Mutating an antibody Fv against nitrogen regulatory protein P-II

The target is nitrogen regulatory protein P-II: MKKIEAIIRPIRLEIVKAALADAGITGMTASDVRGSGRPNEERSPFFRGSEYIIYLSPKLKLEVVVRDEDVDLAIEVILENARTGEEGDGKIFVLPIAGAERIRTGETGDAVL

The starting Fv, numbered sequentially along each chain: VH: QVQLVQSGAEVKKPGSSVKVSCKASGGSIGTNPISWVRQAPGQGLEWMGWIWSSFGLENYAQKFQGRVIITADESSNTAYMELNSLKSEDTAVYYCAKNVGYDPDSGSRSYIGILEIWGQGTMVTVSS VL: DIVLTQTPLSLPVSLGDQASISCRSSQSVPPSNDYYAPHWYLQKPGQSPKLLIYKTSNRYSGVPDRFSGSGSGTDFTLKISRVEAEDLGVYFCSQRSRGGRVTFGAGTKLELK

In silico complex, binder last:
Amino acid sequence: MKKIEAIIRPIRLEIVKAALADAGITGMTASDVRGSGRPNEERSPFFRGSEYIIYLSPKLKLEVVVRDEDVDLAIEVILENARTGEEGDGKIFVLPIAGAERIRTGETGDAVL
Amino acid sequence: QVQLVQSGAEVKKPGSSVKVSCKASGGSIGTNPISWVRQAPGQGLEWMGWIWSSFGLENYAQKFQGRVIITADESSNTAYMELNSLKSEDTAVYYCAKNVGYDPDSGSRSYIGILEIWGQGTMVTVSS
Amino acid sequence: DIVLTQTPLSLPVSLGDQASISCRSSQSVPPSNDYYAPHWYLQKPGQSPKLLIYKTSNRYSGVPDRFSGSGSGTDFTLKISRVEAEDLGVYFCSQRSRGGRVTFGAGTKLELK
Repeated sequence: MKKIEAIIRPIRLEIVKAALADAGITGMTASDVRGSGRPNEERSPFFRGSEYIIYLSPKLKLEVVVRDEDVDLAIEVILENARTGEEGDGKIFVLPIAGAERIRTGETGDAVL
Repeated sequence: QVQLVQSGAEVKKPGSSVKVSCKASGGSIGTNPISWVRQAPGQGLEWMGWIWSSFGLENYAQKFQGRVIITADESSNTAYMELNSLKSEDTAVYYCAKNVGYDPDSGSRSYIGILEIWGQGTMVTVSS
Repeated sequence: DIVLTQTPLSLPVSLGDQASISCRSSQSVPPSNDYYAPHWYLQKPGQSPKLLIYKTSNRYSGVPDRFSGSGSGTDFTLKISRVEAEDLGVYFCSQRSRGGRVTFGAGTKLELK
């Protein structure tokens, strides 16, 4: 069992969500976040001297927990559908899950998926 | 753009091991999965496994589970396939292969199972 | 594990003939999910395999338009509208399983009569 955290462009959510559902991956959580990547000096109106300004822009964090056998598919679906080819497309992180339990029933592990 | 160059041919005795290298140029070895595929003389293609080293993910064909070890060294931009406990039926050409990722003309690609770039192959002969 | 059945295993042709190669899969590909769609490769004598068609029907860059792929569900077809000498060799279909394992068909040898 792994958790996938994808930081993507907000405008890509609908496409990524639909593609994950079509691939059979329906359990997901989205949150509005602010994020930075590689700084772009051309977009800073106040760059002076050697000062480097970190700019946080709107992003979407998509969280998906999947069985081990679905991790590669989930990564592929998100990559293919979130990519625009432009700077700021985001990142994917893969995290191990130590345990899971369904609050209502007490089911554990992959059964909660 | 991406090229895969494999190590040279090897002759091995039964019971020994072989480790074939696959060096990438024009792209990173770890950004996409890299697969190992073998072909016995006069036979078809047989997928052995892949590694996706940027995510620490790997997968092996059930036939080779426990005998094959696939690794990658991102500092040398090189993948390796090691096959243990060699038998005469392991005599084959061993290929590394990978896809190069996003294709702007088609708009999308799968990373698993689409093998766009192939190494030249490495002949491994197992004989007594 | 996926089983891919290619037919025929040997296909004798004259130059200029139409050729048709079948690949039948034990894993159905739903219309909404092309991550399991099969791919086609050509291996000429003494060469590494080369990608021809990906995701059922998409021609790879540089592949002539006399090659076409089609199919749905479990049945997939590669067609060559007019066989040329450079098309001779062994054709393989391949497919990805859940869990990211890959299977090749046994191959179809396209050869002169």

Nothing here is measured: all structures and effects on binding are model predictions.

1. The first variant pairs VH Y102K with VL Y35W. VH Y102 rests on target R83, while VL Y35 lies against target L73, E76, V77 and E80 and hydrogen-bonds to E80 and N81. With both in place, the binder is predicted to match the starting design, which remains the incumbent. VH K102 finds no lasting partner, and VL W35 keeps the packing but loses the hydrogen bonds. A large aromatic ring may be enough here.

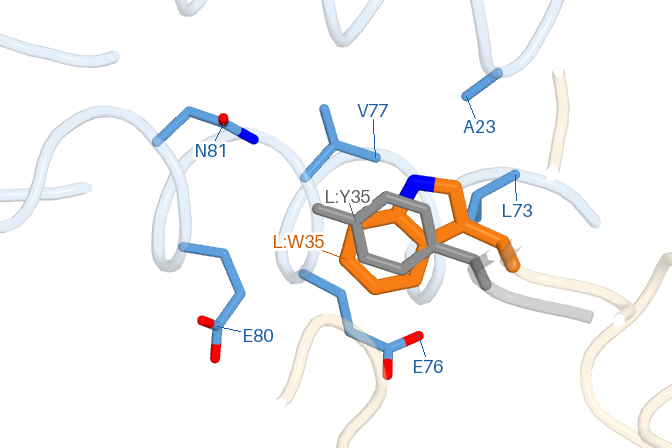
VL Y35W, old side chain gray and new orange, with target L73, E76, V77, E80 and N81 in blue. Dashes in these pictures mark polar contacts in a single prediction; the text follows the consensus of the predictions, so the two can differ.

2. Next come VH R109L and VL Y35I. The VH R109 backbone hydrogen-bonds to target E80, and VL Y35 covers the helix from L73 to N81. I'd call the pair a heavy loser for predicted binding. The model cannot place this variant reliably. Isoleucine may cover the helix poorly, or losing arginine may weaken attraction to this acidic surface.

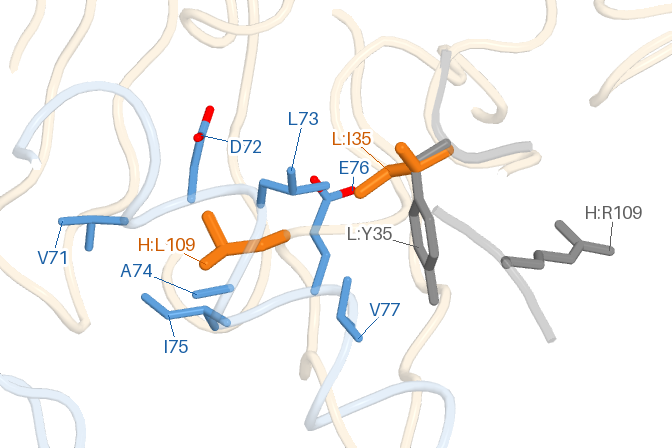
VL Y35I and VH R109L, overlaid on the incumbent's pose beside target V71 to V77.

3. VH Y102N and VL R96Q replace the ring on target R83 and an arginine that forms salt bridges with target D72 and E76. Together they seem to diminish predicted affinity sharply, leaving no trustworthy pose. Since variant 1 tolerates losing the VH Y102 ring, I suspect the loss of charge at VL 96.

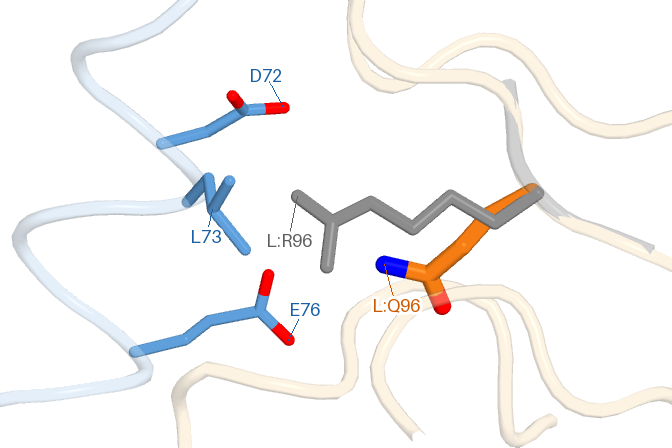
VL R96Q, overlaid on the incumbent's pose near target D72, L73 and E76.

4. VH S108D and VH R109S alter neighbors that both hydrogen-bond to target E80, the arginine through its backbone. With these in place, the binder is predicted to underperform the incumbent badly. No dependable pose emerges. Adding an acid and removing a base beside a glutamate plausibly causes repulsion.

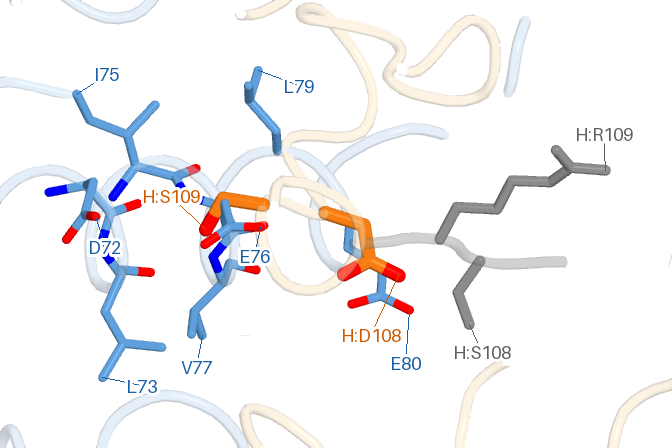
VH S108D and R109S, overlaid on the incumbent's pose near target E76, L79 and E80.

5. VH Y102D changes the residue on target R83, and VL G99N changes a glycine joined to target E69 by a backbone hydrogen bond. I'd call this another big loser for modelled binding. Its placement is uncertain, so contacts offer no explanation. Glycine permits backbone angles that other residues disfavor, and CDR-L3 may need them.

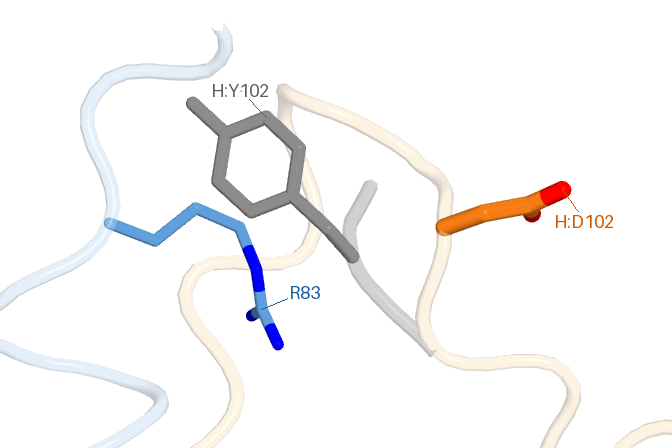
VH Y102D, overlaid on the incumbent's pose beside target R83.

6. VH S108Y and VL G99L enlarge the small residues bonded to target E80 and E69, respectively. They seem to reduce predicted affinity greatly. Again the model settles on no convincing pose. Both positions have now fared poorly twice with larger side chains, suggesting limited room, though neither is tested alone.

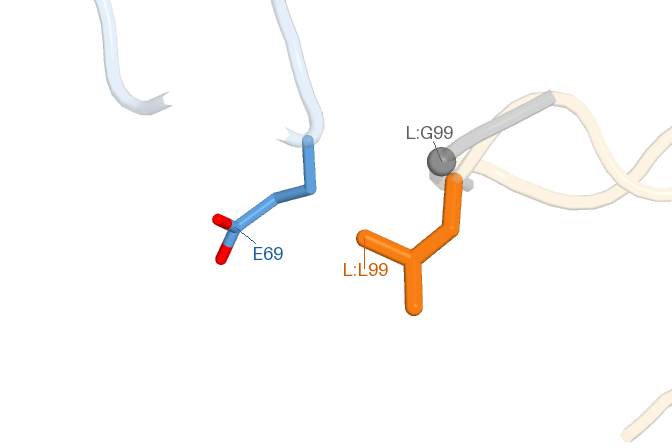
VL G99L, overlaid on the incumbent's pose beside target E69.

7. VH P33R and VH P104G replace two prolines with no persistent target contact. With both in place, the binder is predicted to outperform the incumbent and takes over. VH R33 forms salt bridges with target D72 and E76, which sit one helical turn apart, within reach of a single arginine. That is the likeliest benefit, although VH G104, still without a partner, could help by loosening CDR-H3.

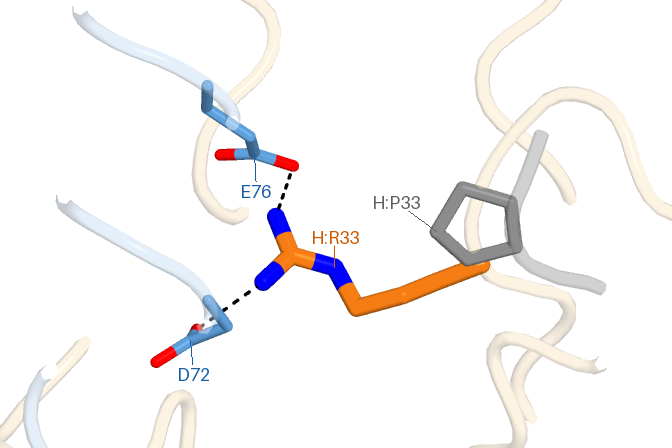
VH P33R with target D72 and E76.

8. VL N33G removes a side chain that hydrogen-bonds to the backbone of target D22. VL R98L removes one that pairs with target E69 and D70 but sits near the like-charged R67. I'd call the combination neutral for predicted binding, so the incumbent stays. Both new residues only graze the target, while VH N32 gains a hydrogen bond to target E76. That bond and relief from R67 may offset the losses.

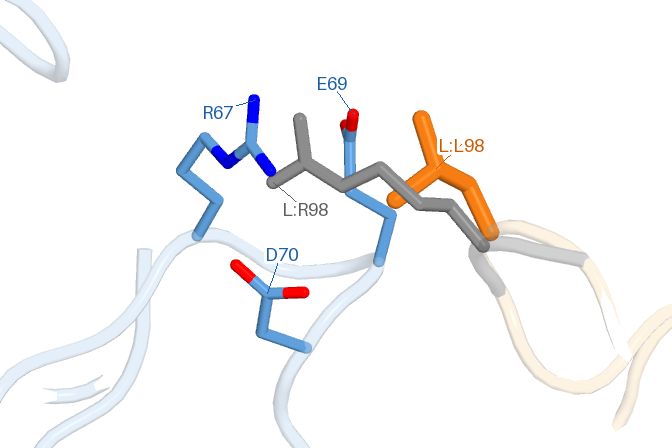
VL R98L with target R67, E69 and D70.

9. VH L57D puts a charge against target V71, and VL Y35F trims the hydroxyl from a ring now lying on target A23, L73 and V77. The pair seems to diminish predicted affinity severely. The Fv docks differently, with VH D57 bridging to target K2 near the acidic D68, and VL F35 on target D72, L73 and E76. Tryptophan also lacks the hydroxyl and is tolerated in variant 1, so the aspartate is the stronger suspect.

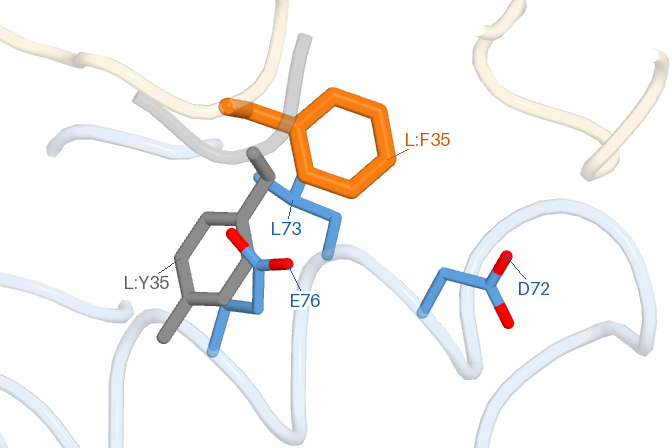
VL Y35F near target D72, L73 and E76, with the incumbent overlaid on the new pose.

10. VH N32D alters a residue that just brushes target E76, and VH S53R one with no regular target contact. With these in place, the binder is predicted to match the incumbent, which is kept. Neither new side chain engages the target, probably explaining the tie, despite added bonds from VH I112 to target E76 and VL K55 to target E80.

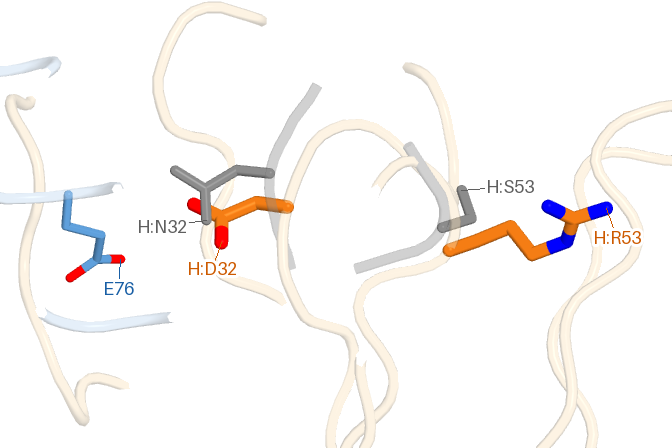
VH N32D and S53R with target E76.

11. VH G101Y and VL G100S replace two glycines, the first without stable contacts and the second only skimming target D72. I'd call this a big winner for predicted binding, and it becomes the incumbent. VH Y101 takes over packing on target R83 from VH Y102, whose backbone now hydrogen-bonds to that arginine, as does VH S110. VL S100 hydrogen-bonds to target D72, while VL R96 loses its bridge there. Aromatic rings suit arginine's flat charged group and hydroxyls suit carboxylates, so either mutation could contribute.

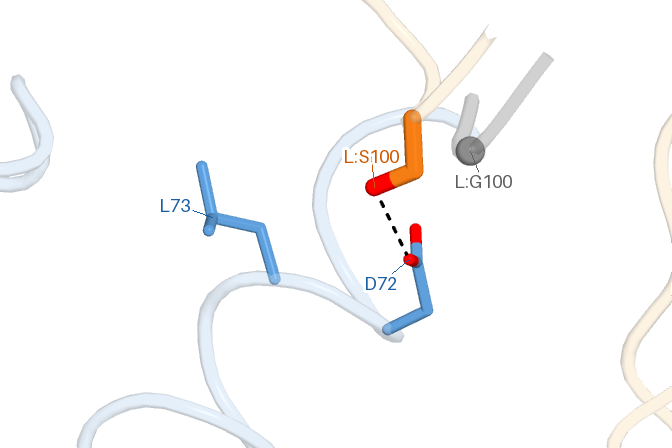
VL G100S with target D72 and L73.

12. VH Y111L changes a residue now in slight contact with target E80, and VL D34W one with no consistent partner. They seem to diminish predicted affinity. The backbone hydrogen bond to target E80 passes from VH I112 to VH L111, and VL W34 merely brushes target D22. The swap hints that the tyrosine helps position CDR-H3.

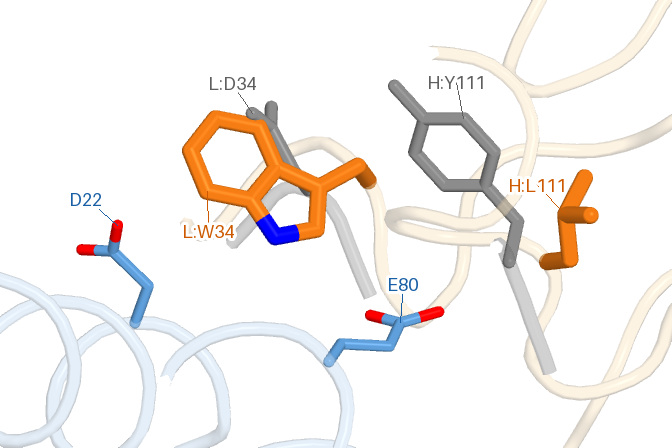
VH Y111L and VL D34W with target D22 and E80.

13. VH Y111D changes the same tyrosine near target E80, while VL Y36G removes a ring resting on target L73. With both in place, the binder is predicted to fall far below the incumbent. VH D111 hardly reaches target E76, and VL G36 makes no lasting contact. VH I112 loses target L79 and E80, and VH S110 its bond to R83. A displaced CDR-H3 and an uncovered leucine probably both cost something.

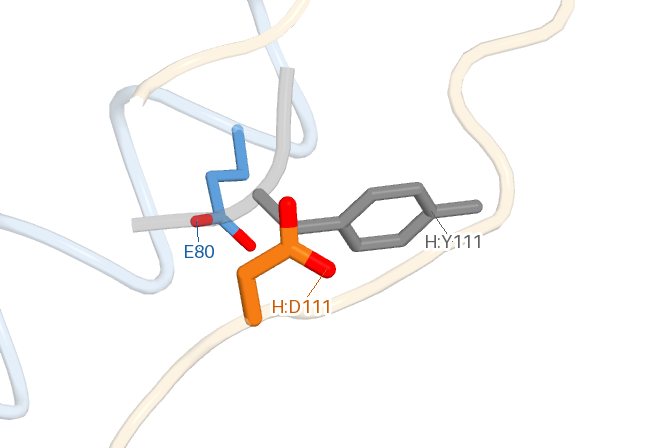
VH Y111D with target E80.

14. VH D103Y replaces an aspartate at the fringe of target R83, and VL R96H the arginine bridging to target E76. I'd call the pair a major loser for expected binding. VH Y103 lies against target R83, but VH Y102 and S110 lose their bonds to it, and VL H96 has no steady partner. Largely uncharged histidine, like glutamine earlier, probably cannot replace arginine.

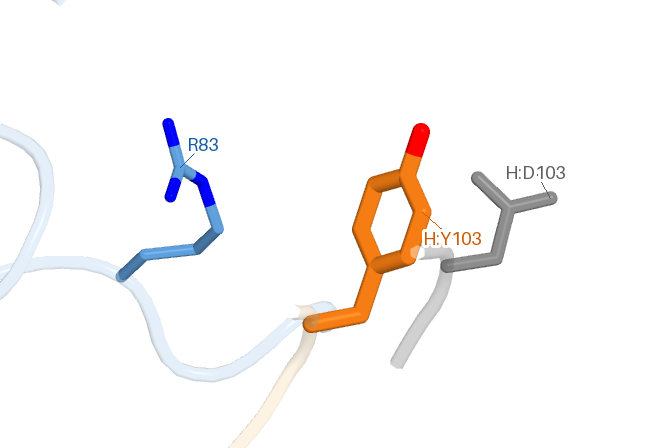
VH D103Y beside target R83, with the incumbent overlaid on the new pose.

15. VH F55D replaces a ring on target I75 and V94, and VH G113D a glycine whose backbone bonds to target E76. They seem to lower predicted affinity. The Fv shifts, putting VH D55 against target I11, R12, E14 and I15, and VH D113 by the like-charged target D22. Neither a hydrophobic patch nor a glutamate is likely to welcome aspartate.

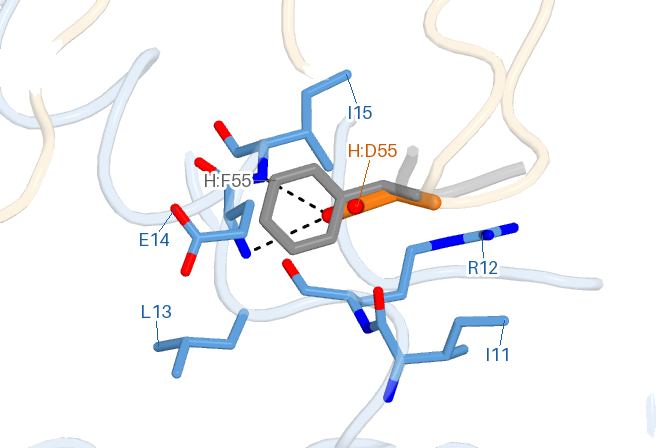
VH F55D near target I11 to I15, with the incumbent overlaid on the new pose.

The best design is variant 11, carrying VH P33R, G101Y and P104G and VL G100S, and is predicted to bind far better than the start: VH: QVQLVQSGAEVKKPGSSVKVSCKASGGSIGTNRISWVRQAPGQGLEWMGWIWSSFGLENYAQKFQGRVIITADESSNTAYMELNSLKSEDTAVYYCAKNVYYDGDSGSRSYIGILEIWGQGTMVTVSS VL: DIVLTQTPLSLPVSLGDQASISCRSSQSVPPSNDYYAPHWYLQKPGQSPKLLIYKTSNRYSGVPDRFSGSGSGTDFTLKISRVEAEDLGVYFCSQRSRGSRVTFGAGTKLELK

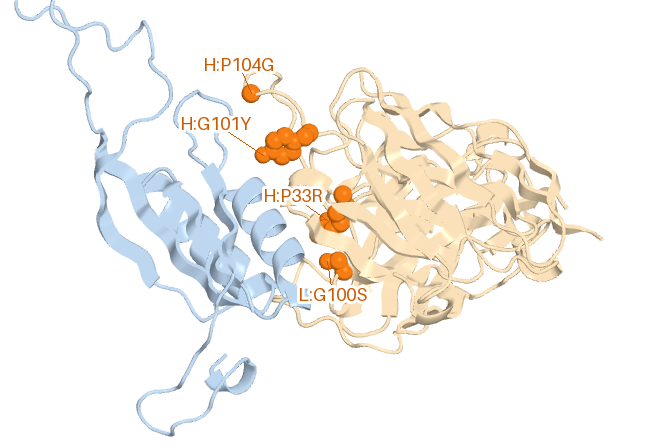
The final complex, with the target pale blue, the Fv pale orange and mutated side chains as orange spheres.

The predictions favor a binder that meets the target's acidic helix with positive charges and hydrogen-bond donors: VH R33 at D72 and E76, VL R96 at E76, VL S100 at D72, and VL K55 at E80. They also favor aromatic or aliphatic cover, with VH W50, W52, F55, L57 and I112 around target V71, D72, I75, L79 and V94, and VL Y35 and Y36 over target L73. Target R83 suits a ring at VH 101 backed by hydrogen bonds, whereas the salt bridges of VL R98 look dispensable.

The predictions disfavor acids facing the helix or hydrophobic patch, replacing VL R96, VH R109 or VH Y111, and enlarging VL G99 or VH S108. Because every mutation comes with a partner, these preferences for individual positions remain inferences.